# Side-chain replacements in an antibody Fv against a DnaA helix-turn-helix domain

The target was the helix-turn-helix domain of an alphaproteobacterial DnaA protein: MSGYDIRKLALTPAQKILSEVADRHGLTVADLRGRSRGTTIVRARQEAMYRLRAELTLSCPTVAGVINRDHTTVSHGAHAHADRHGLPKTWRTREAR

The starting binder was an antibody Fv: VH: QVQLVQSGAEVKKPGSSVKVSCKASGGTFLDYVFSWVRQAPGQGLEWMGWILVVFDTTNYAQKFQGRVIITADESSNTAYMELNSLKSEDTAVYYCAKLGVDLSYKKSDDNDDSFGIWGQGTMVTVSS VL: DIVLTQTPLSLPVSLGDQASISCRSSQSVLDSDGYNELHWYLQKPGQSPKLLIYKASNRFSGVPDRFSGSGSGTDFTLKISRVEAEDLGVYFCSQGFFVHPYTFGAGTKLELK

Predicted starting complex, target first:
Amino acid sequence: MSGYDIRKLALTPAQKILSEVADRHGLTVADLRGRSRGTTIVRARQEAMYRLRAELTLSCPTVAGVINRDHTTVSHGAHAHADRHGLPKTWRTREAR
Amino acid sequence: QVQLVQSGAEVKKPGSSVKVSCKASGGTFLDYVFSWVRQAPGQGLEWMGWILVVFDTTNYAQKFQGRVIITADESSNTAYMELNSLKSEDTAVYYCAKLGVDLSYKKSDDNDDSFGIWGQGTMVTVSS
Amino acid sequence: DIVLTQTPLSLPVSLGDQASISCRSSQSVLDSDGYNELHWYLQKPGQSPKLLIYKASNRFSGVPDRFSGSGSGTDFTLKISRVEAEDLGVYFCSQGFFVHPYTFGAGTKLELK
Repeated sequence: MSGYDIRKLALTPAQKILSEVADRHGLTVADLRGRSRGTTIVRARQEAMYRLRAELTLSCPTVAGVINRDHTTVSHGAHAHADRHGLPKTWRTREAR
Repeated sequence: QVQLVQSGAEVKKPGSSVKVSCKASGGTFLDYVFSWVRQAPGQGLEWMGWILVVFDTTNYAQKFQGRVIITADESSNTAYMELNSLKSEDTAVYYCAKLGVDLSYKKSDDNDDSFGIWGQGTMVTVSS
Repeated sequence: DIVLTQTPLSLPVSLGDQASISCRSSQSVLDSDGYNELHWYLQKPGQSPKLLIYKASNRFSGVPDRFSGSGSGTDFTLKISRVEAEDLGVYFCSQGFFVHPYTFGAGTKLELK
């Protein structure tokens, strides 16, 4: 037990969001972070971007690293998902300073 | 508190390689982003690249692309920077640093894009 | 790459003086959240750099309130309201954020007259 690290068994909140979104769409986390195209995959990525922004309040640069995208793609994608589904946009921006 | 401890000073010949280690204690290593920054004697700071440990994703400065390899070993909580084809101009102190971002929590810190924690530095001297 | 130009390169002061250091970027440093990704570090002799100011104007934990950062777009300033002996060293501005390359200014040496 002494060589066992409990954190190796736990997903981070960001990894949990990616796994849940991927599973719901019949995809893998690698698909979300990869180059594949198509409406289903793009919309799944946008859902993940939204959840990472809204639920974890991660910055666009941080979400971009998590999902392997550019920070402007993350900003657009989170907004697109929120607008498509009538969801709140609760993440921090410059005016919060 | 997260602390970063680097390997000791090295003397290398031109054309060889060096691999500097950075052992992290405290926190959750898998969820960290580490950067490597170097400083030649009497000179400024130069960013070399970063690694997002959980996804083994790297980003290298264009100047070092093809010569630098940044890796991480979760079993030892250690990040590594390997620089190949060394020249005398590569003589510098090499620092590891942690970005403020930490994926082990629900929220990252506001300083997520800056280097809040630094190792002590590793002097690498390249001479014939 | 975004070039950061610091002025002055050397800033001689007396203790108790106000000090002001400029950093200009060759391009905007804004991220898509509207934050200026411009950061300030102090490196004291023989030590690693230490973060002072992040995202233009935010003091890092433990940094005294005599340090302040300001600016936007391409023109940024670090001010020290009353220089103390522990403030001597080299100040670097830096730009960058996760997923984009980082660059540093050449440094400003704050030293006694």

Binder residues are labelled HC (heavy chain) or LC (light chain), and unlabelled residues belong to the target. Numbering is sequential along each chain and follows no antibody scheme. All structures and outcomes here were computed, and none was tested experimentally.

## The site

The Fv initially lay across a largely helical surface. HC Phe55 in CDR-H2 packed against Leu18, Arg33 and Val66, while HC Asp112 in CDR-H3 hydrogen-bonded to Ser59 and Thr62. CDR-L3 covered the stretch from Pro61 to His71. In CDR-L1, LC Ser32 hydrogen-bonded to His71 and LC Asp33 formed a salt bridge with Arg53.

## Round 1: HC L103F/Y105L and LC S32N

According to the structural model, HC L103F/Y105L with LC S32N greatly decreased binding. HC Leu103 had packed on Val66, HC Tyr105 had grazed Pro13, and LC Ser32 had bonded to both the backbone and side chain of His71. The variant could not be placed reliably, so its contacts offered no explanation. The starting design was kept.

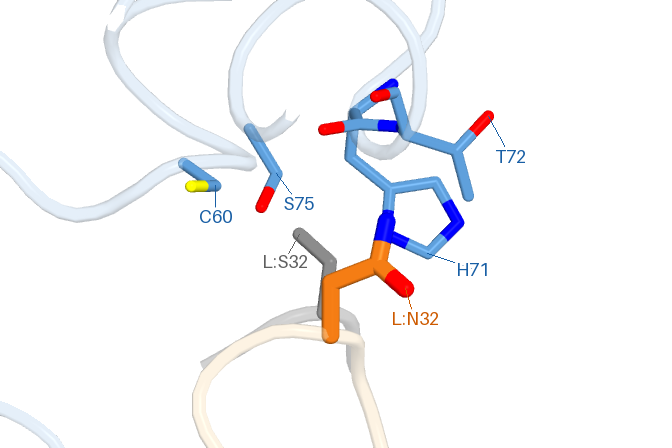
LC S32N overlaid on the earlier pose near His71, Thr72 and Ser75, with the old side chain gray, the new one orange and target residues blue. Only one of the repeated predictions is pictured each time, with dashes for its possible hydrogen bonds; the description keeps to bonds found in a majority of the models.

## Round 2: HC G27Y and LC D31T/D33K

Should HC G27Y and LC D31T/D33K be made, recognition of the target was expected to deteriorate sharply. HC Gly27 had made no steady contact, and LC Asp31 had rested on Pro61. Lysine reversed the charge of LC Asp33 beside Arg53, making repulsion a plausible cause, although no dependable pose emerged to confirm it.

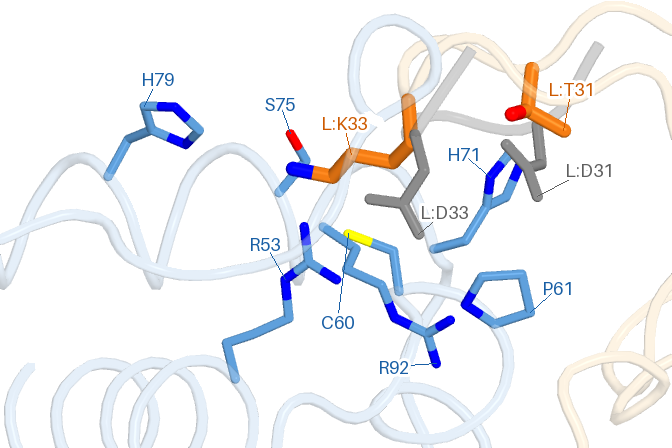
LC D31T/D33K overlaid on the earlier pose near Arg53, Cys60 and Pro61.

## Round 3: HC F55L and LC Y35Q/F98I

Variant HC F55L with LC Y35Q/F98I behaved in the model as a compromised binder. Each replacement removed an interface ring: HC Phe55 from Leu18, Arg33 and Val66; LC Tyr35 from Thr93 and Arg94; and LC Phe98 from Pro61, Thr62 and Gly65. Reduced packing may have been responsible, but the new pose was uncertain.

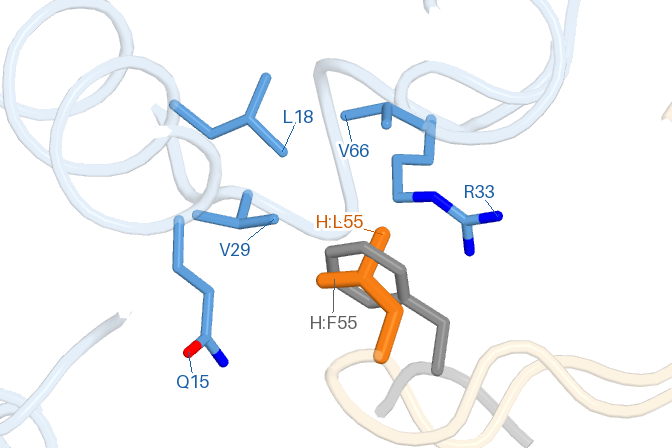
HC F55L near Gln15, Leu18, Arg33 and Val66.

## Round 4: HC F29G/S108F and LC D31A

The HC F29G/S108F, LC D31A mutant was predicted to bind far less avidly than the best design so far, and it found no convincing pose. Of the original residues, only LC Asp31 had held a steady contact, with Pro61. Phenylalanine at HC 29 commonly supports CDR-H1 from within, so glycine might have loosened that loop.

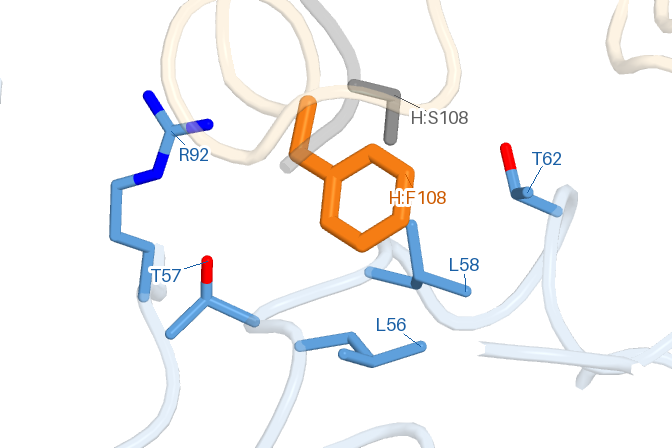
HC S108F overlaid on the earlier pose near Leu56, Thr57, Leu58 and Arg92.

## Round 5: HC D31H/L52F/S108H

In the HC D31H/L52F/S108H variant, predicted recognition of the target was better. HC His31 packed on Thr12, which the aspartate had only brushed. HC Phe52 settled against Gly65 and Val66; glycine has no side chain and leaves room for a flat ring to approach a helix.

Where HC Ser108 had made no steady contact, HC His108 packed on Leu56 and Leu58, and its backbone hydrogen-bonded to Leu56, Thr57 and Arg92. All three positions gained contacts, so none could take sole credit. This became the best design so far.

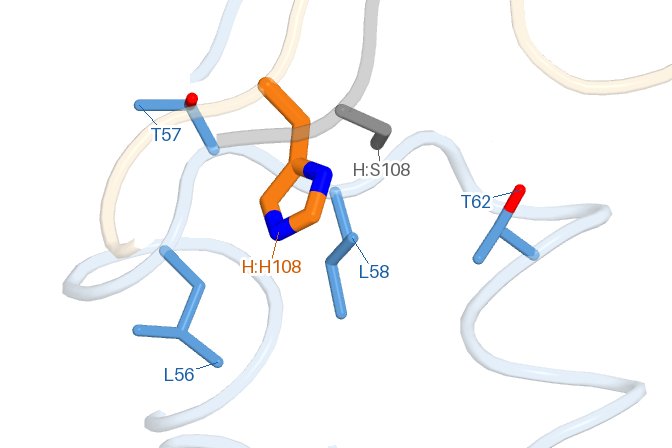
HC S108H beside Leu56, Thr57 and Leu58.

## Round 6: HC F52L/T57D and LC F98Y

The HC F52L/T57D, LC F98Y variant's modelled binding underperformed the best design so far. HC Asp57 turned a hydrogen bond with Arg33 into a salt bridge, and HC Val101 gained packing on Thr62. However, HC Leu52 lost Val66 and scarcely reached Gly65, while LC Tyr98 kept Thr62 and Gly65 but lost Pro61. The added charge pair apparently could not offset the other changes.

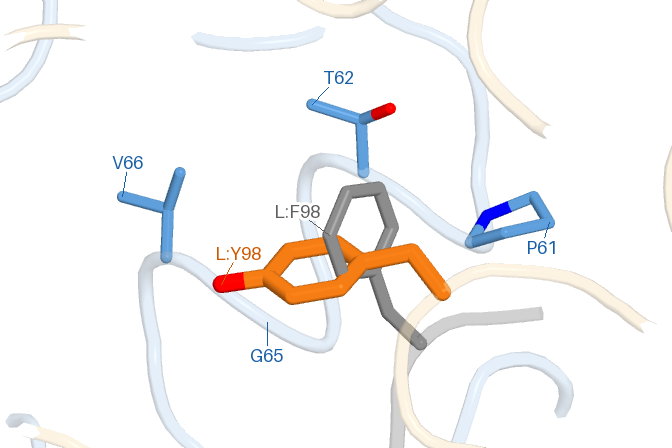
LC F98Y near Pro61, Thr62 and Gly65.

## Round 7: HC F52N/K107Q and LC F98H

According to the structural model, HC F52N/K107Q with LC F98H decreased binding substantially. More polar residues replaced both phenylalanines that had packed around Gly65, and HC Lys107, which had hydrogen-bonded to the Glu55 backbone, lost its charge. Poorer coverage of that helix was a possible cause, but the pose was too uncertain to tell.

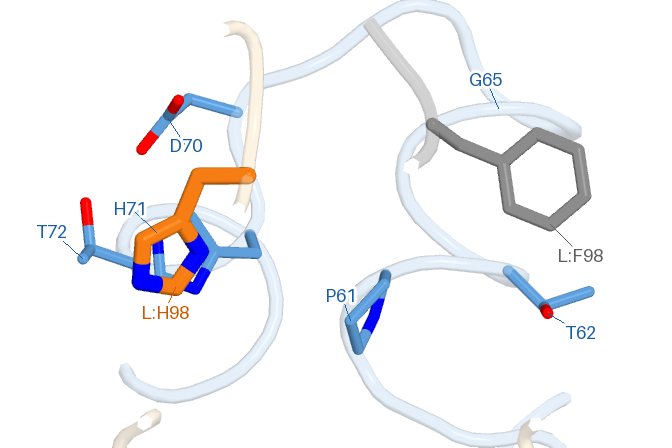
LC F98H overlaid on the earlier pose near Pro61, Thr62 and Gly65.

## Round 8: HC F52L/Y105M and LC N36G

Should HC F52L/Y105M and LC N36G be introduced, recognition was predicted to deteriorate severely. No trustworthy pose remained. HC Tyr105 had been marginal at Pro13 and LC Asn36 had lacked a steady contact, so the clearest loss was the HC Phe52 ring over Gly65 and Val66. Glycine could also have made CDR-L1 more flexible.

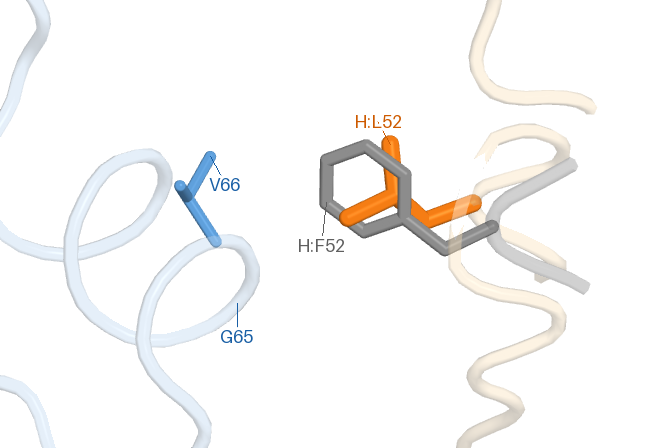
HC F52L beside Gly65 and Val66.

## Round 9: HC S104D and LC D33G/F98N

Variant HC S104D with LC D33G/F98N behaved computationally as a badly compromised binder, with no settled placement. HC Ser104 had only skimmed Pro13. The light chain gave up more: the LC Asp33 carboxylate that had engaged Arg53 and the Cys60 backbone, and the LC Phe98 ring. Either loss could have contributed.

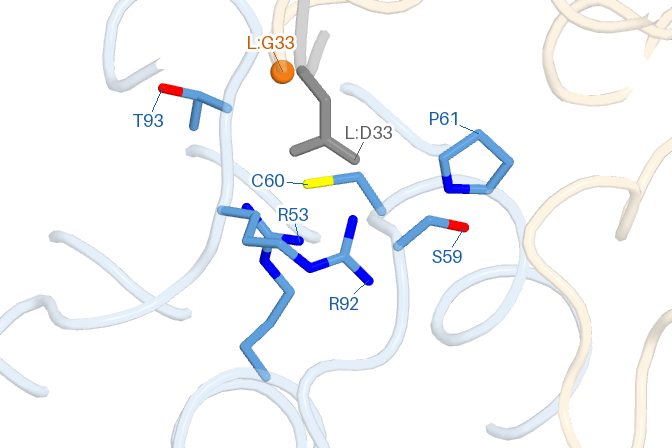
LC D33G overlaid on the earlier pose near Arg53, Cys60 and Arg92.

## Round 10: HC V54L and LC D31E/S32E

The HC V54L, LC D31E/S32E mutant was expected to bind less avidly than the best design so far. HC Leu54 still packed on Gln15, though HC Phe55 lost Leu18. LC Glu31 traded Pro61 packing for a hydrogen bond to His71, and LC Glu32 left His71 for Ser75.

Although unchanged, LC Asp33 lost its bonds to Arg53 and the Cys60 backbone. The longer acidic neighbours may have displaced it, illustrating how new hydrogen bonds can come at the cost of existing ones.

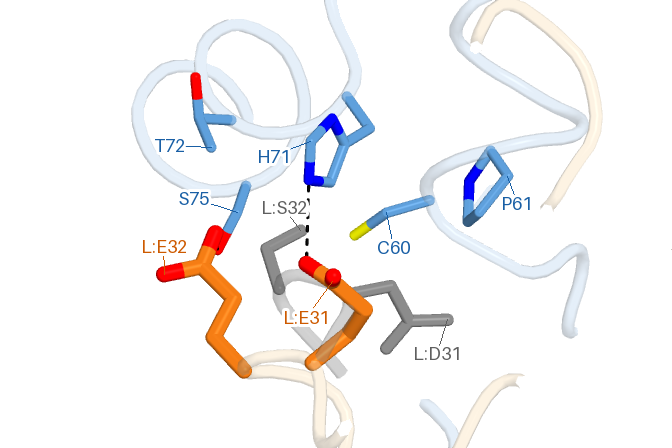
LC D31E/S32E near Pro61, His71 and Ser75.

## Round 11: HC F55V/T57L and LC Y35W

In the HC F55V/T57L, LC Y35W variant, computed recognition was much poorer. Valine offered less surface than HC Phe55 to Gln15, Leu18, Arg33 and Val66, and leucine lacked the hydroxyl with which HC Thr57 could bond to Arg33. Tryptophan enlarged LC Tyr35, which had lain against Thr93 and Arg94. Without a credible pose, these effects could not be separated.

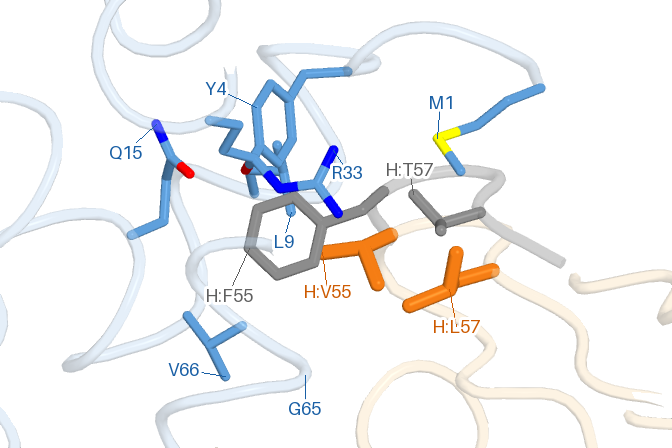
HC F55V/T57L near Gln15, Arg33 and Val66.

## Round 12: HC V101L/H108T/D110S

The HC V101L/H108T/D110S variant's predicted binding fell short of the best design so far. HC Leu101 packed more fully on Thr62, and LC Tyr35 gained a bond to the Thr93 backbone. But HC Thr108 only grazed Thr57 and Arg92, losing the histidine's packing and backbone bonds, and HC Ser110 lost the aspartate's faint contact with Arg92. This suggested that a side chain can help position its own backbone for hydrogen bonding.

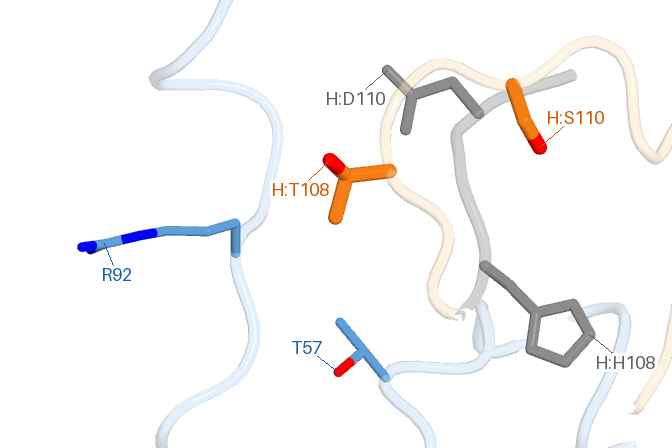
HC H108T/D110S near Thr57 and Arg92, with the old binder overlaid on the new pose.

## Round 13: HC L103F/K106L and LC H100Q

According to the structural model, HC L103F/K106L with LC H100Q decreased binding. HC Leu103 had by now packed on Thr12, and phenylalanine added Ala14, Thr62 and Val66. HC Leu106 packed on Pro13, which the lysine had merely brushed. LC Gln100, however, lost the histidine's hydrogen bond to Asp70 and its packing on His71. That loss, or removal of the lysine's charge, may have outweighed the extra packing.

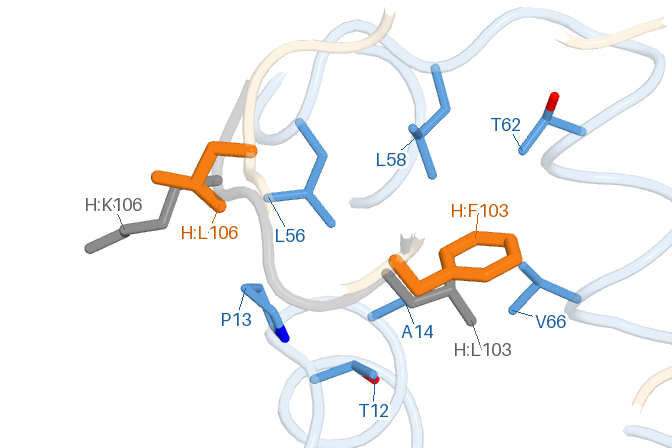
HC L103F/K106L near Thr12, Pro13, Ala14, Thr62 and Val66.

## Round 14: HC L103F/Y105L/G116E

Should HC L103F/Y105L/G116E be made, recognition was expected to improve. HC Phe103 kept Thr12 and added Thr62 and Val66, bridging separate segments of the target. HC Leu105 stayed marginal at Pro13, HC Glu116 made no steady contact, and HC Phe55 lost its packing on Arg33.

The new ring was the most visible gain, but its failures in rounds 1 and 13 showed that any benefit depended on the accompanying residues. All three replacements were carried forward.

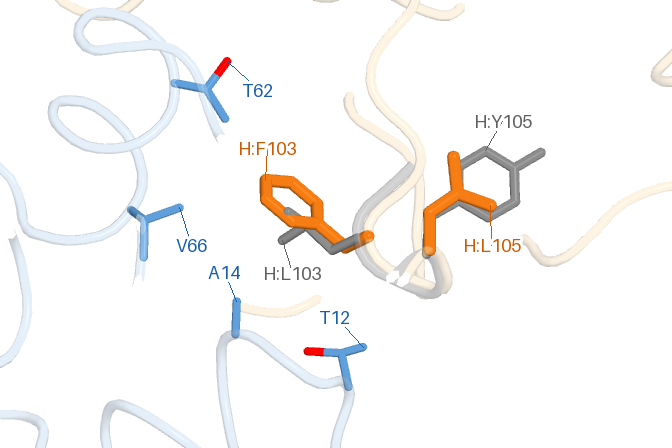
HC L103F/Y105L near Thr12, Ala14, Thr62 and Val66.

## Round 15: LC D33N/G34A/V99G

Variant LC D33N/G34A/V99G was modelled as a severely compromised binder with no reliable pose. Asparagine preserved the shape of LC Asp33 but could not form its salt bridge with Arg53. Alanine added a methyl group at LC 34, near Arg94, and glycine removed the LC Val99 side chain from Ala64. The result again suggested a need for the charge, without isolating it.

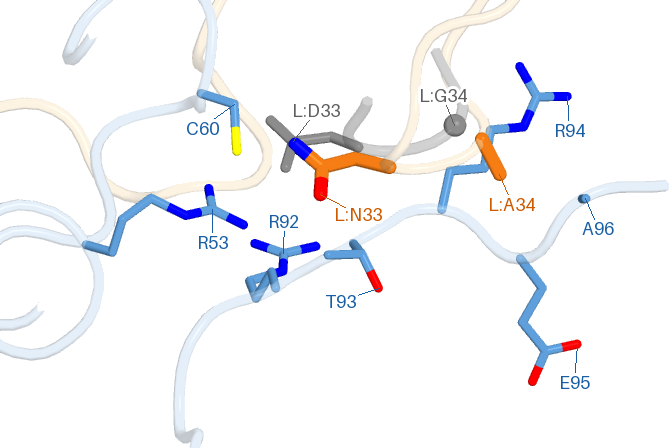
LC D33N/G34A overlaid on the earlier pose near Arg53, Arg92 and Arg94.

## Round 16: LC S32N/G34E/F98W

The LC S32N/G34E/F98W mutant was predicted to bind more avidly than the best design so far, and the pose shifted. LC Asn32 left the serine's partner, His71, to hydrogen-bond with Ser75 and pack on His79. LC Glu34 made no steady contact, and LC Trp98 only brushed Thr72, whereas the phenylalanine had packed on Pro61 and Thr62.

HC Val101 gained Thr62, and HC Asp112 engaged Ser59 more extensively. Meanwhile HC Val54 lost Gln15, LC Asp31 lost Pro61, and LC Asp33 lost the Cys60 backbone. The benefit probably came from reseating the whole Fv, since LC S32N had also appeared in the unsuccessful round 1. This variant became the best design so far.

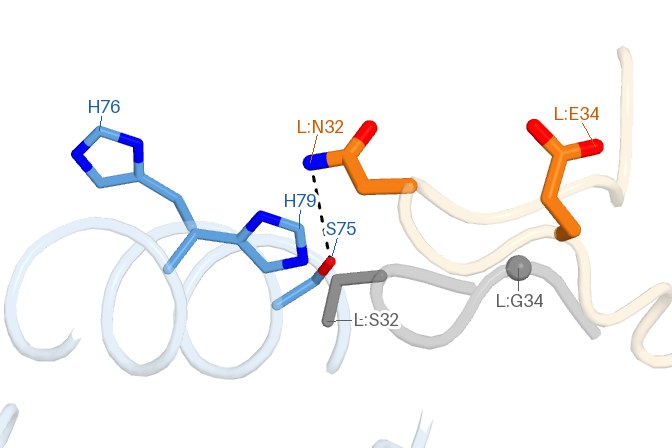
LC S32N/G34E near Ser75, His76 and His79, with the old binder overlaid on the new pose.

## Round 17: HC D113G and LC Y35L/Y102N

In the HC D113G, LC Y35L/Y102N variant, predicted recognition was far poorer. HC Gly113 lost the aspartate's hydrogen bond to Ser59 and its packing on Pro61. LC Leu35 packed on Glu95 but lacked the tyrosine's bonds to Arg94 and the Trp91 backbone, and LC Asn102 lost a faint Pro61 contact. The missing hydrogen bonds were the likeliest explanation.

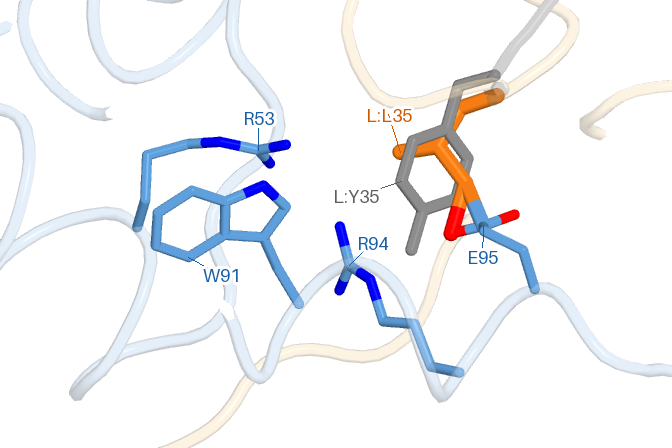
LC Y35L near Trp91, Arg94 and Glu95.

## Round 18: HC F52L and LC F97S/V99N

The HC F52L, LC F97S/V99N variant's computed binding underperformed the best design so far by a wide margin. LC Ser97 barely reached His71, on which the phenylalanine had packed, and LC Asn99 lost the valine's packing on Asp70. HC Leu52 kept Gly65 and even added Val66, so the contacts pointed more toward CDR-L3.

Elsewhere, HC Phe55 gained Leu18, HC Phe103 gained Leu58, and HC Asp113 bonded to Thr62. HC Val101 and HC Asp112 lost their hold on Thr62, and LC Asp33 lost its packing on His79.

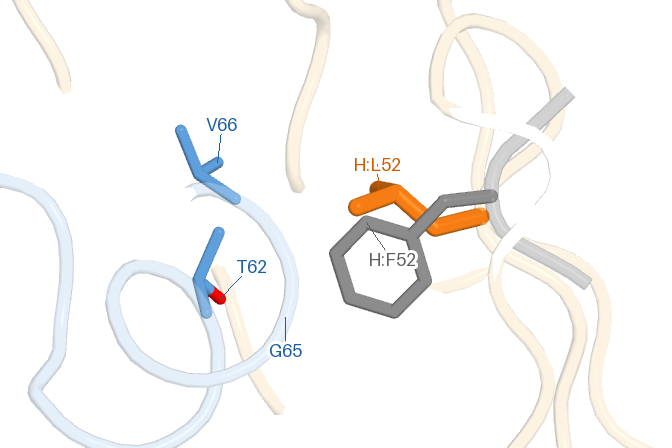
HC F52L near Thr62, Gly65 and Val66.

## The resulting design

The best design overall came from round 16 and combined HC D31H/L52F/L103F/Y105L/S108H/G116E with LC S32N/G34E/F98W. It was predicted to bind far better than the start, with a confidently modelled interface.

Its sequence was: VH: QVQLVQSGAEVKKPGSSVKVSCKASGGTFLHYVFSWVRQAPGQGLEWMGWIFVVFDTTNYAQKFQGRVIITADESSNTAYMELNSLKSEDTAVYYCAKLGVDFSLKKHDDNDDSFEIWGQGTMVTVSS VL: DIVLTQTPLSLPVSLGDQASISCRSSQSVLDNDEYNELHWYLQKPGQSPKLLIYKASNRFSGVPDRFSGSGSGTDFTLKISRVEAEDLGVYFCSQGFWVHPYTFGAGTKLELK

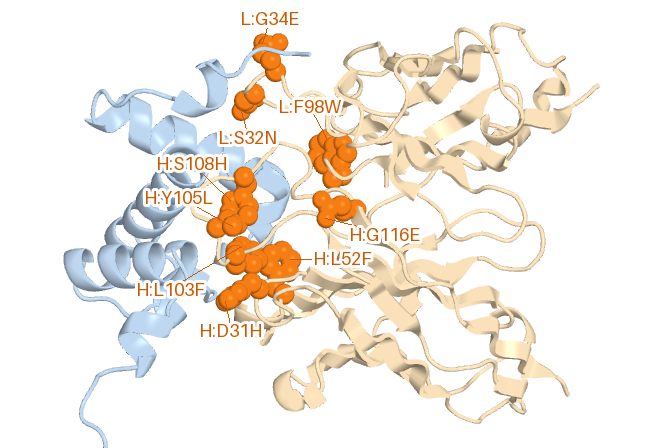
The whole final complex, with the target pale blue, the binder pale orange and side chains that differ from the start shown as orange spheres.

## What the predictions favored at this site

Because replacements always came in groups, these preferences remained inferences. Around Thr12, Gln15, Thr62, Gly65 and Val66, the predictions favored rings: histidine at HC 31 and phenylalanine at HC 52, 55 and 103. Histidine at HC 108 suited the Leu56 to Leu58 segment, pairing packing with backbone hydrogen bonds. LC Phe97 and LC Val99 supplied nonpolar cover for His71 and Asp70.

Polar sites called for matched partners. LC Asp33 formed salt bridges with Arg53 and Arg92, and HC Asp110 with Arg94. HC Asp112 and HC Asp113 hydrogen-bonded to Ser59, HC Thr57 to Arg33, LC Asn32 to Ser75, and LC Tyr35 to Trp91 and Arg94.

The predictions disfavored variants that neutralized or reversed LC Asp33, shrank the rings at HC 52, HC 55, HC 108 or LC 97, or stripped the hydrogen-bonding groups from HC 113 and LC 35. An added contact was no guarantee of improvement when established ones were lost alongside it.